The target is molybdopterin converting factor subunit 1 from Gammaproteobacteria: MINVLFFGQLREQLDCDALTIDLDKLPVKTIDELIKLLSQRGELWQQLLQQETTLVACNHEVVKRQASIKVGDEVAFFPPVTGG

The starting design is a helical minibinder of 94 residues: PNFSARARRLIDMLLTLFERNVGAIKRQVRERLAGASAAEIRAEILRERGEGTEAALAQSREFAREFFSDPEEQRLIIEEIKARFAEIVRRNSQ

This is the structural model for those sequences.
């Protein structure tokens, strides 16, 4: 299991503050693969999460999208710092 | 201080990540040292949170430099983050 969290305006935009993903059933290995899985939830999910300016953290540290994930990880998405 | 919307978004993200890490350290230490005395557990939590604070400040400086070009704005952001990190640690040390 991994926990996936959404912060800032992403919560309202996606109408979701948290998910859990069972890696035994849905074997995603990287943040990129997780984003592909989550994009299946809808067009807005694809649009917001595939945006390169959307920041992602794994276990409280901002990471690149090629970063690996494993059981017990916490993955958090944040709205872009830029823009405004 | 009167931070821009961009600065506020960076500060809020970094505070969120830090506060979650402070909580995670307590849970991880309590699990790892389940047989130790309360004093030993408390000391280890404080040590790891100190290390975590220094790592989080280093990351914060990197992001301030990445997203803001004005050295004074960078400095003010880091001062705010440092103060807020210290407050978070204090609140979670009860």
């Amino acid at each position: 299991m991994i926990n996936v969290l959404f912060f800032g305006q992403l919560r309202e935009q996606l109408d979701c503050d948290a998910l859990t993903i069972d890696l035994d059933k849905l074997p995603v290995k990287t943040i990129d693969e997780l984003i592909k899985l989550l994009s299946q939830r809808g067009e807005l999910w694809q649009q917001l999460l595939q945006q390169e300016t959307t920041l992602v953290a794994c276990n409280h540290e901002v990471v690149k999208r090629q970063a690996s994930i494993k059981v017990g990880d916490e993955v958090a998405f944040f709205p872009p710092v830029t823009g405004g | 201080p009167n931070f821009s919307a961009r600065a506020r978004r960076l500060i809020d993200m970094l505070l969120t990540l830090f506060e979650r890490n402070v909580g995670a350290i307590k849970r991880q230490v309590r699990e790892r040292l389940a047989g130790a005395s309360a004093a030993e557990i408390r000391a280890e939590i404080l040590r790891e949170r100190g290390e975590g604070t220094e790592a989080a400040l280093a990351q914060s400086r990197e992001f301030a430099r990445e997203f803001f070009s004005d050295p004074e704005e960078q400095r003010l952001i880091i001062e705010e983050i440092k103060a807020r990190f210290a407050e978070i640690v204090r609140r979670n040390s009860q």

The site on the target combines strand residues Leu5, Leu55, Ala57, Glu74 and Phe78 with loop residues Phe7, His60, Glu61 and Val62, and the tail from Pro80 to Gly84. The binder meets it with its first two helices. All structures and binding outcomes here come from computation, not from measurement. Each variant is built on and compared with the current lead, the best design so far.

## Position 20

What happens when the binder's Arg20 changes to Glu? The variant scores far below the starting design. From helix 1, Arg20 lies against the target's Leu5 and Phe7 and forms a salt bridge with its Glu74. With Glu there, the model finds no reliable placement for the binder, plausibly because like charges would now face each other.

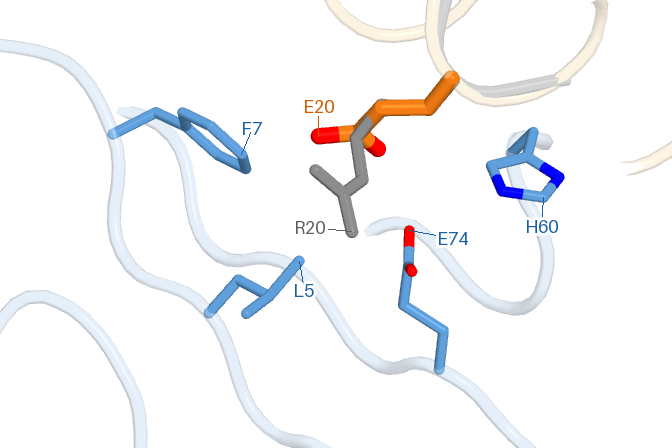
Arg20 to Glu, overlaid on the earlier pose, with the old side chain gray, the new one orange and target residues Leu5, Phe7, His60 and Glu74 blue. Each close-up shows one of several predicted models, with close polar atoms joined by dashes; the text goes by what most predictions agree on, which may be fewer bonds.

## A smaller residue at 10

How does Leu10 to Val, in the binder's helix 1, compare? It is expected to reduce affinity sharply. Leu10 touches the target's Val81, whereas the variant has no dependable bound arrangement. Valine is shorter and less suited to a helix, and either property could matter.

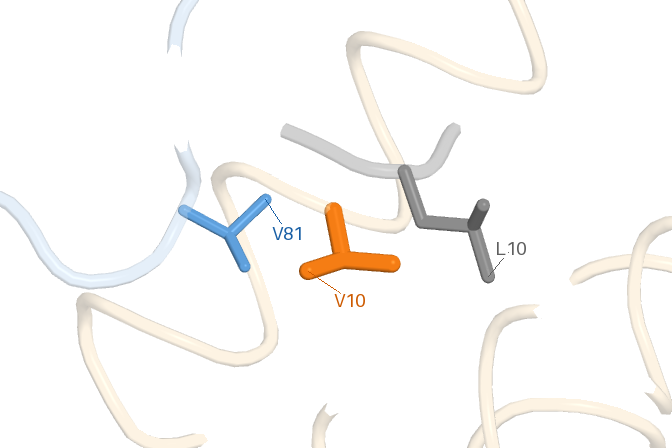
Leu10 to Val beside the target's Val81.

## An aromatic residue at 10

And Leu10 to Phe? This variant is far inferior by the score, and the model cannot dock it with confidence. Since both a smaller and a larger hydrophobic residue lose, the space beside the target's Val81 seems to select for shape.

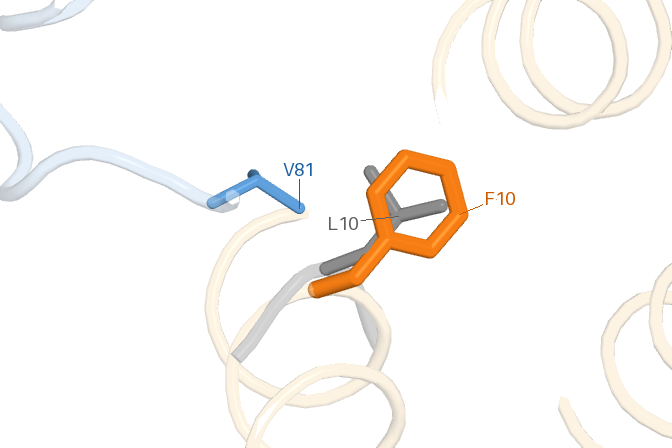
Leu10 to Phe, overlaid on the earlier pose, with the target's Val81.

## Position 21

What follows from Asn21 to Arg in the binder's helix 1? The variant is expected to be a much stronger binder and becomes the current lead. Asn21 rests against the target's His60 and hydrogen-bonds to it. Arg21 keeps that packing and bonds to the backbone of His60, which its longer, flexible side chain may reach with better geometry.

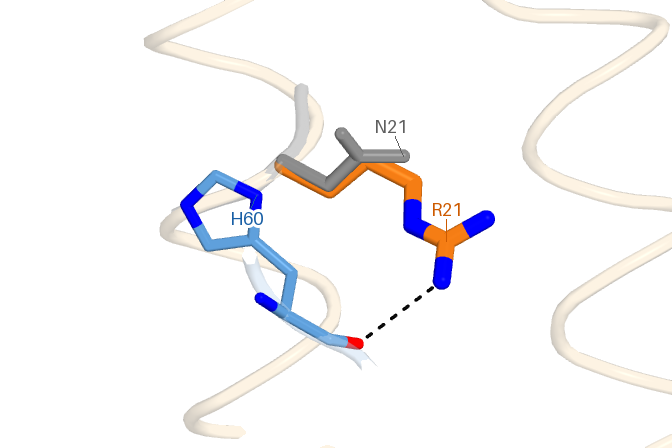
Asn21 to Arg beside the target's His60.

## A polar ring at 10

With Arg21 in place, what does Leu10 to His do? It makes the design far less likely to bind, by the model. His10 still meets the target's Val81, and the binder's Arg21 gains a salt bridge to target Glu61. However, binder Arg9 loses its hydrogen bond to target Pro80, and binder Phe67 leaves target Val81 and Thr82. The ring appears to disturb its neighbors' hold on the tail.

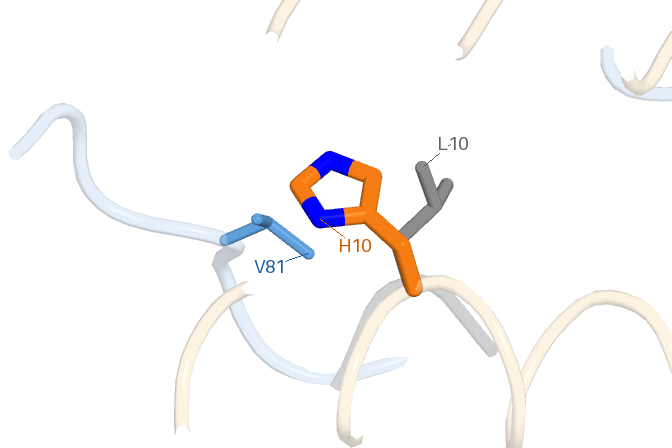
Leu10 to His next to the target's Val81.

## Position 16

How does Thr16 to Ser, in the binder's helix 1, fare? It scores far below the current lead. Both residues contact the target's Phe7 and Phe78, but in the variant the binder's Arg20 no longer touches Phe7. Threonine's methyl group may help fill this aromatic patch, though the contact change is small for so large a drop.

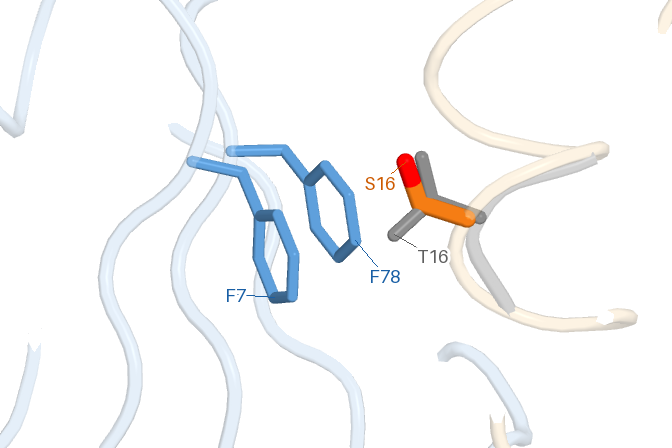
Thr16 to Ser with the target's Phe7 and Phe78.

## Position 10 alongside Arg21

What does Leu10 to Phe give now that the binder carries Arg21? The result is again expected to be a much weaker binder. This time Phe10 sits against the target's Val81, while binder Arg6 and Phe67 gain contacts with target Val81 and Leu55, respectively. Yet binder Arg9 loses its hydrogen bond to Val81, and binder Arg20 leaves target Phe7. As with His, accommodating a ring seems to cost contacts elsewhere.

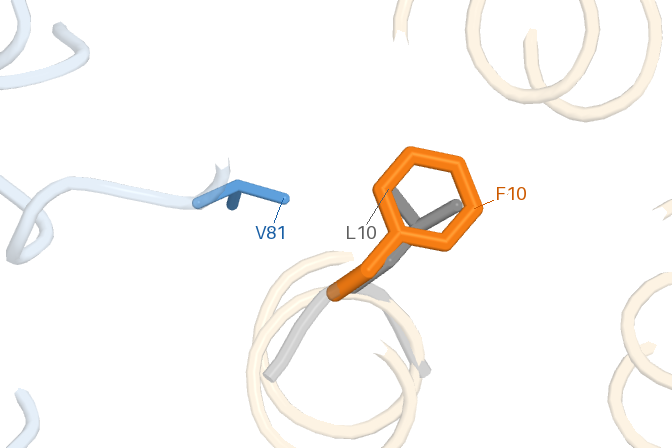
Leu10 to Phe beside the target's Val81.

## Positions 13 and 16

What comes of pairing Met13 to Trp with Thr16 to Met in the binder's helix 1? The pair is far inferior by the score. Met13 nestles among the target's Leu55, Val62 and Phe78, and Thr16 against its Phe7 and Phe78. The variant has no convincing bound structure. Crowding is a reasonable guess, but neither replacement can be blamed alone.

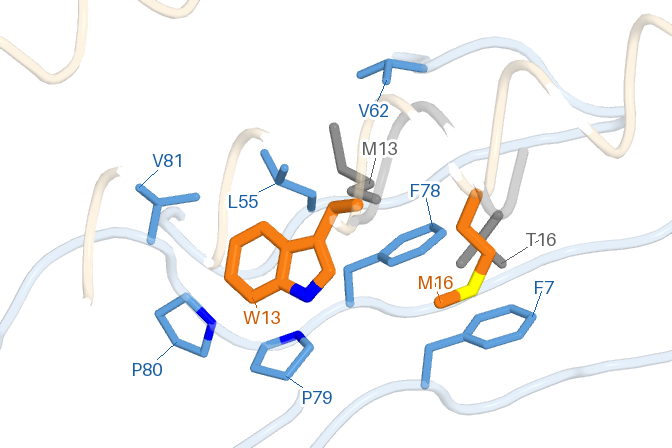
Met13 to Trp and Thr16 to Met among target residues including Phe7, Leu55, Val62 and Phe78.

## Position 13 alone

What about Met13 to Ile? This replacement is expected to reduce affinity. Ile13 keeps the target's Leu55 and Phe78 but misses its Val62, and the binder's Arg20 loses touch with target Phe7. Methionine's long, unbranched chain probably spans this hydrophobic surface more easily.

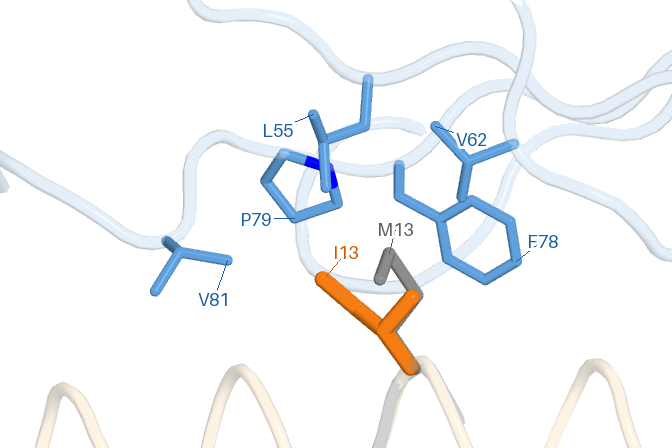
Met13 to Ile with target residues including Leu55, Val62 and Phe78.

## Position 24

Where does Ala24 to Asn, further along the binder's helix 1, rank? It scores below the current lead. Ala24 only grazes the target's His60, and Asn24 does little more, brushing His60 and Glu74. The binder's Arg6 even gains a contact with target Thr82, so the contacts do not explain the decline.

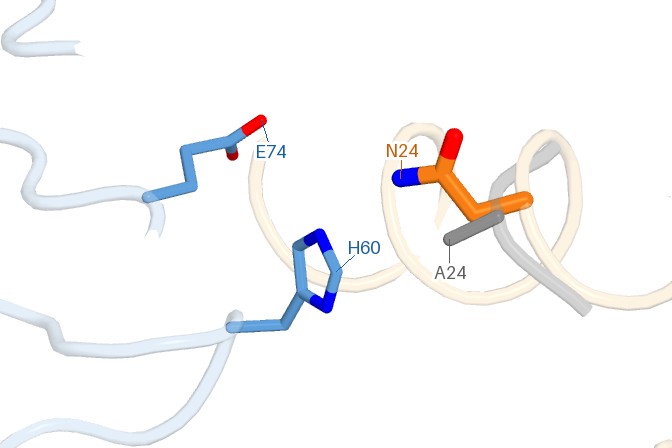
Ala24 to Asn near the target's His60 and Glu74.

## Positions 17 and 63

How does the binder respond to Leu17 to Ile in helix 1 together with Phe63 to Tyr in helix 2? By the model, it is much less likely to bind. Ile17 retains the target's Ala57, His60 and Phe78, and Tyr63 retains its Val62. Elsewhere, binder Ala24 settles against His60 while binder Met13 loses Val62. Altered branching or the added hydroxyl may shift the fit, but their effects cannot be separated.

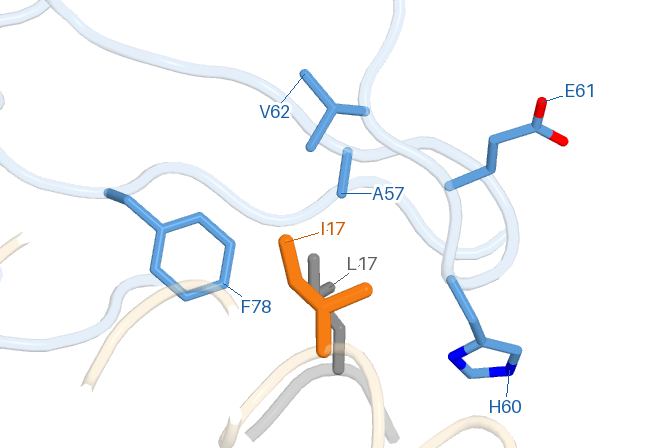
Leu17 to Ile with target residues including Ala57, His60 and Phe78.

## Positions 6 and 9

What is the effect of Arg6 to Lys combined with Arg9 to Gln in the binder's helix 1? Together they are expected to enhance affinity, and both enter the current lead. Arg6 only skims the target's Val81 and Thr82, whereas Lys6 lies against these and Gly83. Gln9 stays on Val81 but trades arginine's hydrogen bonds to the backbone of target Pro80 and Val81 for bonds to that of Thr82, Gly83 and Gly84.

Binder Ala5 also gains Gly83, while binder Leu10 loses Val81 and binder Phe67 loses Thr82. A closer hold on the end of the tail may explain the gain, which belongs to the pair.

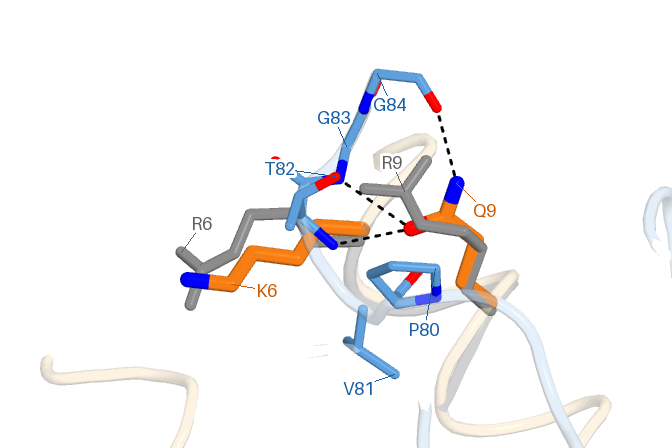
Arg6 to Lys and Arg9 to Gln along the target's Pro80 through Gly84.

## Position 63 alone

How does Phe63 to Leu in the binder's helix 2 turn out? It is superior by the score and is carried forward. Leu63 preserves the contact with the target's Val62, and the binder's Phe67 now reaches target Leu55. The smaller side chain may leave room for Phe67, a helical turn away, to settle in.

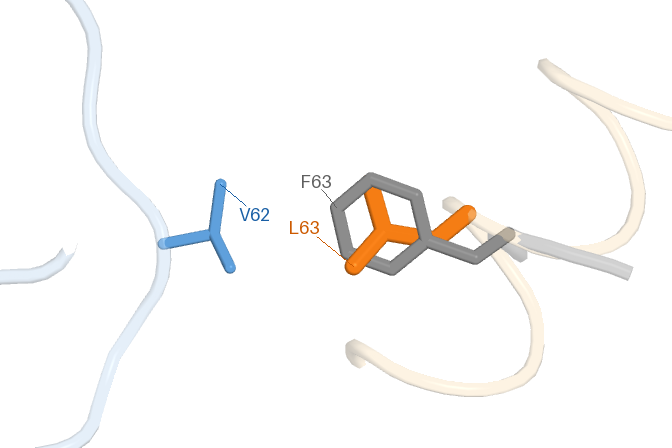
Phe63 to Leu beside the target's Val62.

## Positions 5 and 82

What do Ala5 to Gln in helix 1 and Lys82 to Ala in helix 3 do to the binder? The variant scores about level with the current lead, and neither replacement is kept. Gln5 maintains the contact with the target's Gly83 and adds a hydrogen bond to its Gly84 backbone. Binder position 82 has no lasting contact with the target in either form. The new bond may offer little over bonding to water, or the two effects may cancel.

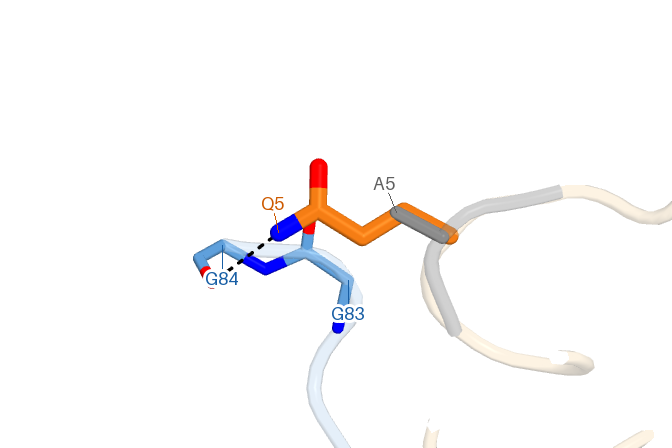
Ala5 to Gln with the target's Gly83 and Gly84.

## Position 17 alone

What results from Leu17 to Asp in the binder's helix 1? The variant is expected to be a far weaker binder. Leu17 fits against the target's Ala57, His60 and Phe78, but with Asp the binder's placement becomes uncertain. Burying a short, charged side chain on this largely nonpolar surface is probably costly.

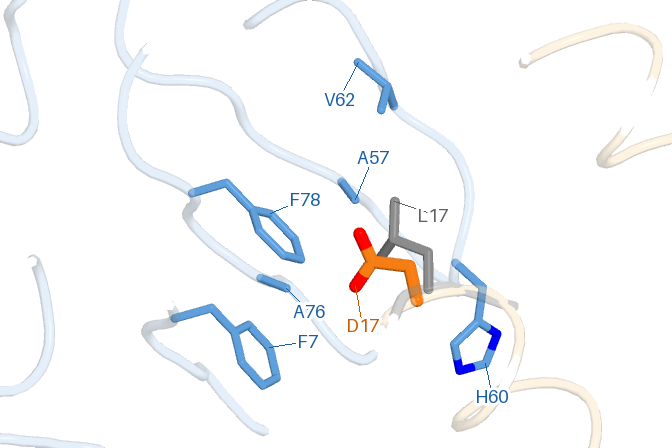
Leu17 to Asp, overlaid on the earlier pose, with target residues including Ala57, His60 and Phe78.

## Position 67

How does Phe67 to Glu in the binder's helix 2 compare? It scores far below the current lead. Phe67 covers the target's Leu55 and Val81, while Glu67 merely brushes its Thr82. Binder Leu10 regains Val81, but binder Gln9 loses its bond to target Gly84 and binder Met13 loses target Val62. Exchanging the ring for a charge seems to loosen the surrounding interface.

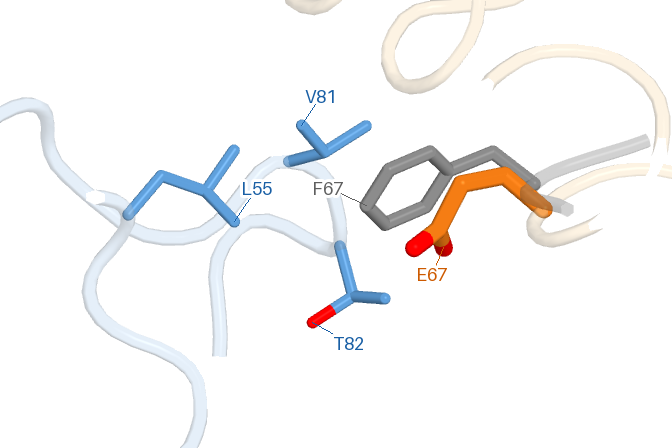
Phe67 to Glu with the target's Leu55, Val81 and Thr82.

## What the target wants

The best design carries Arg6 to Lys, Arg9 to Gln, Asn21 to Arg and Phe63 to Leu, and scores far above the start with a confidently predicted interface: PNFSAKARQLIDMLLTLFERRVGAIKRQVRERLAGASAAEIRAEILRERGEGTEAALAQSRELAREFFSDPEEQRLIIEEIKARFAEIVRRNSQ

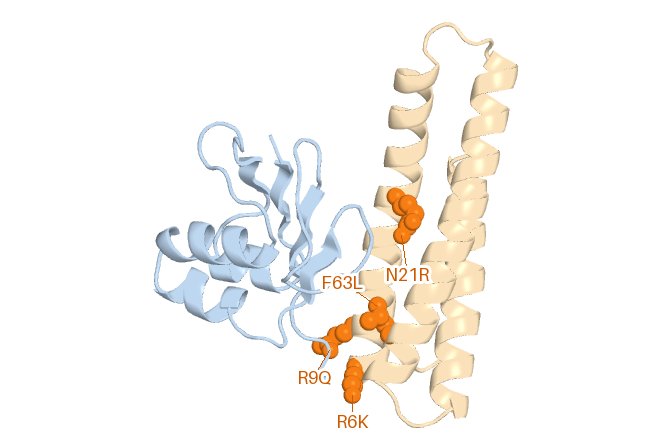
The whole final complex, with the target pale blue, the binder pale orange and side chains that differ from the start as orange spheres.

The predictions favor a closely fitted, mostly nonpolar center on the binder: flexible Met13, Thr16 with its methyl group, and Leu17, all around the target's Phe78. Helix 2 extends this surface with Leu63 on target Val62 and Phe67 on target Leu55 and Val81, while its Gln59 hydrogen-bonds to the Val62 backbone.

At the edges, the predictions favor long polar side chains. Binder Arg20 pairs with target Glu74, and binder Arg21 bonds to the backbone of target His60. The binder's Lys6 and Gln9, tested only together, hold the target's tail.

They disfavor acidic residues at binder positions 17, 20 and 67, as well as Ile at 13, Ser at 16 and Asn at 24. The combinations of Trp13 with Met16 and Ile17 with Tyr63 also score poorly. At position 10, Leu scores far above Val, Phe and His, although those comparisons precede the changes that end its direct contact with the target's Val81.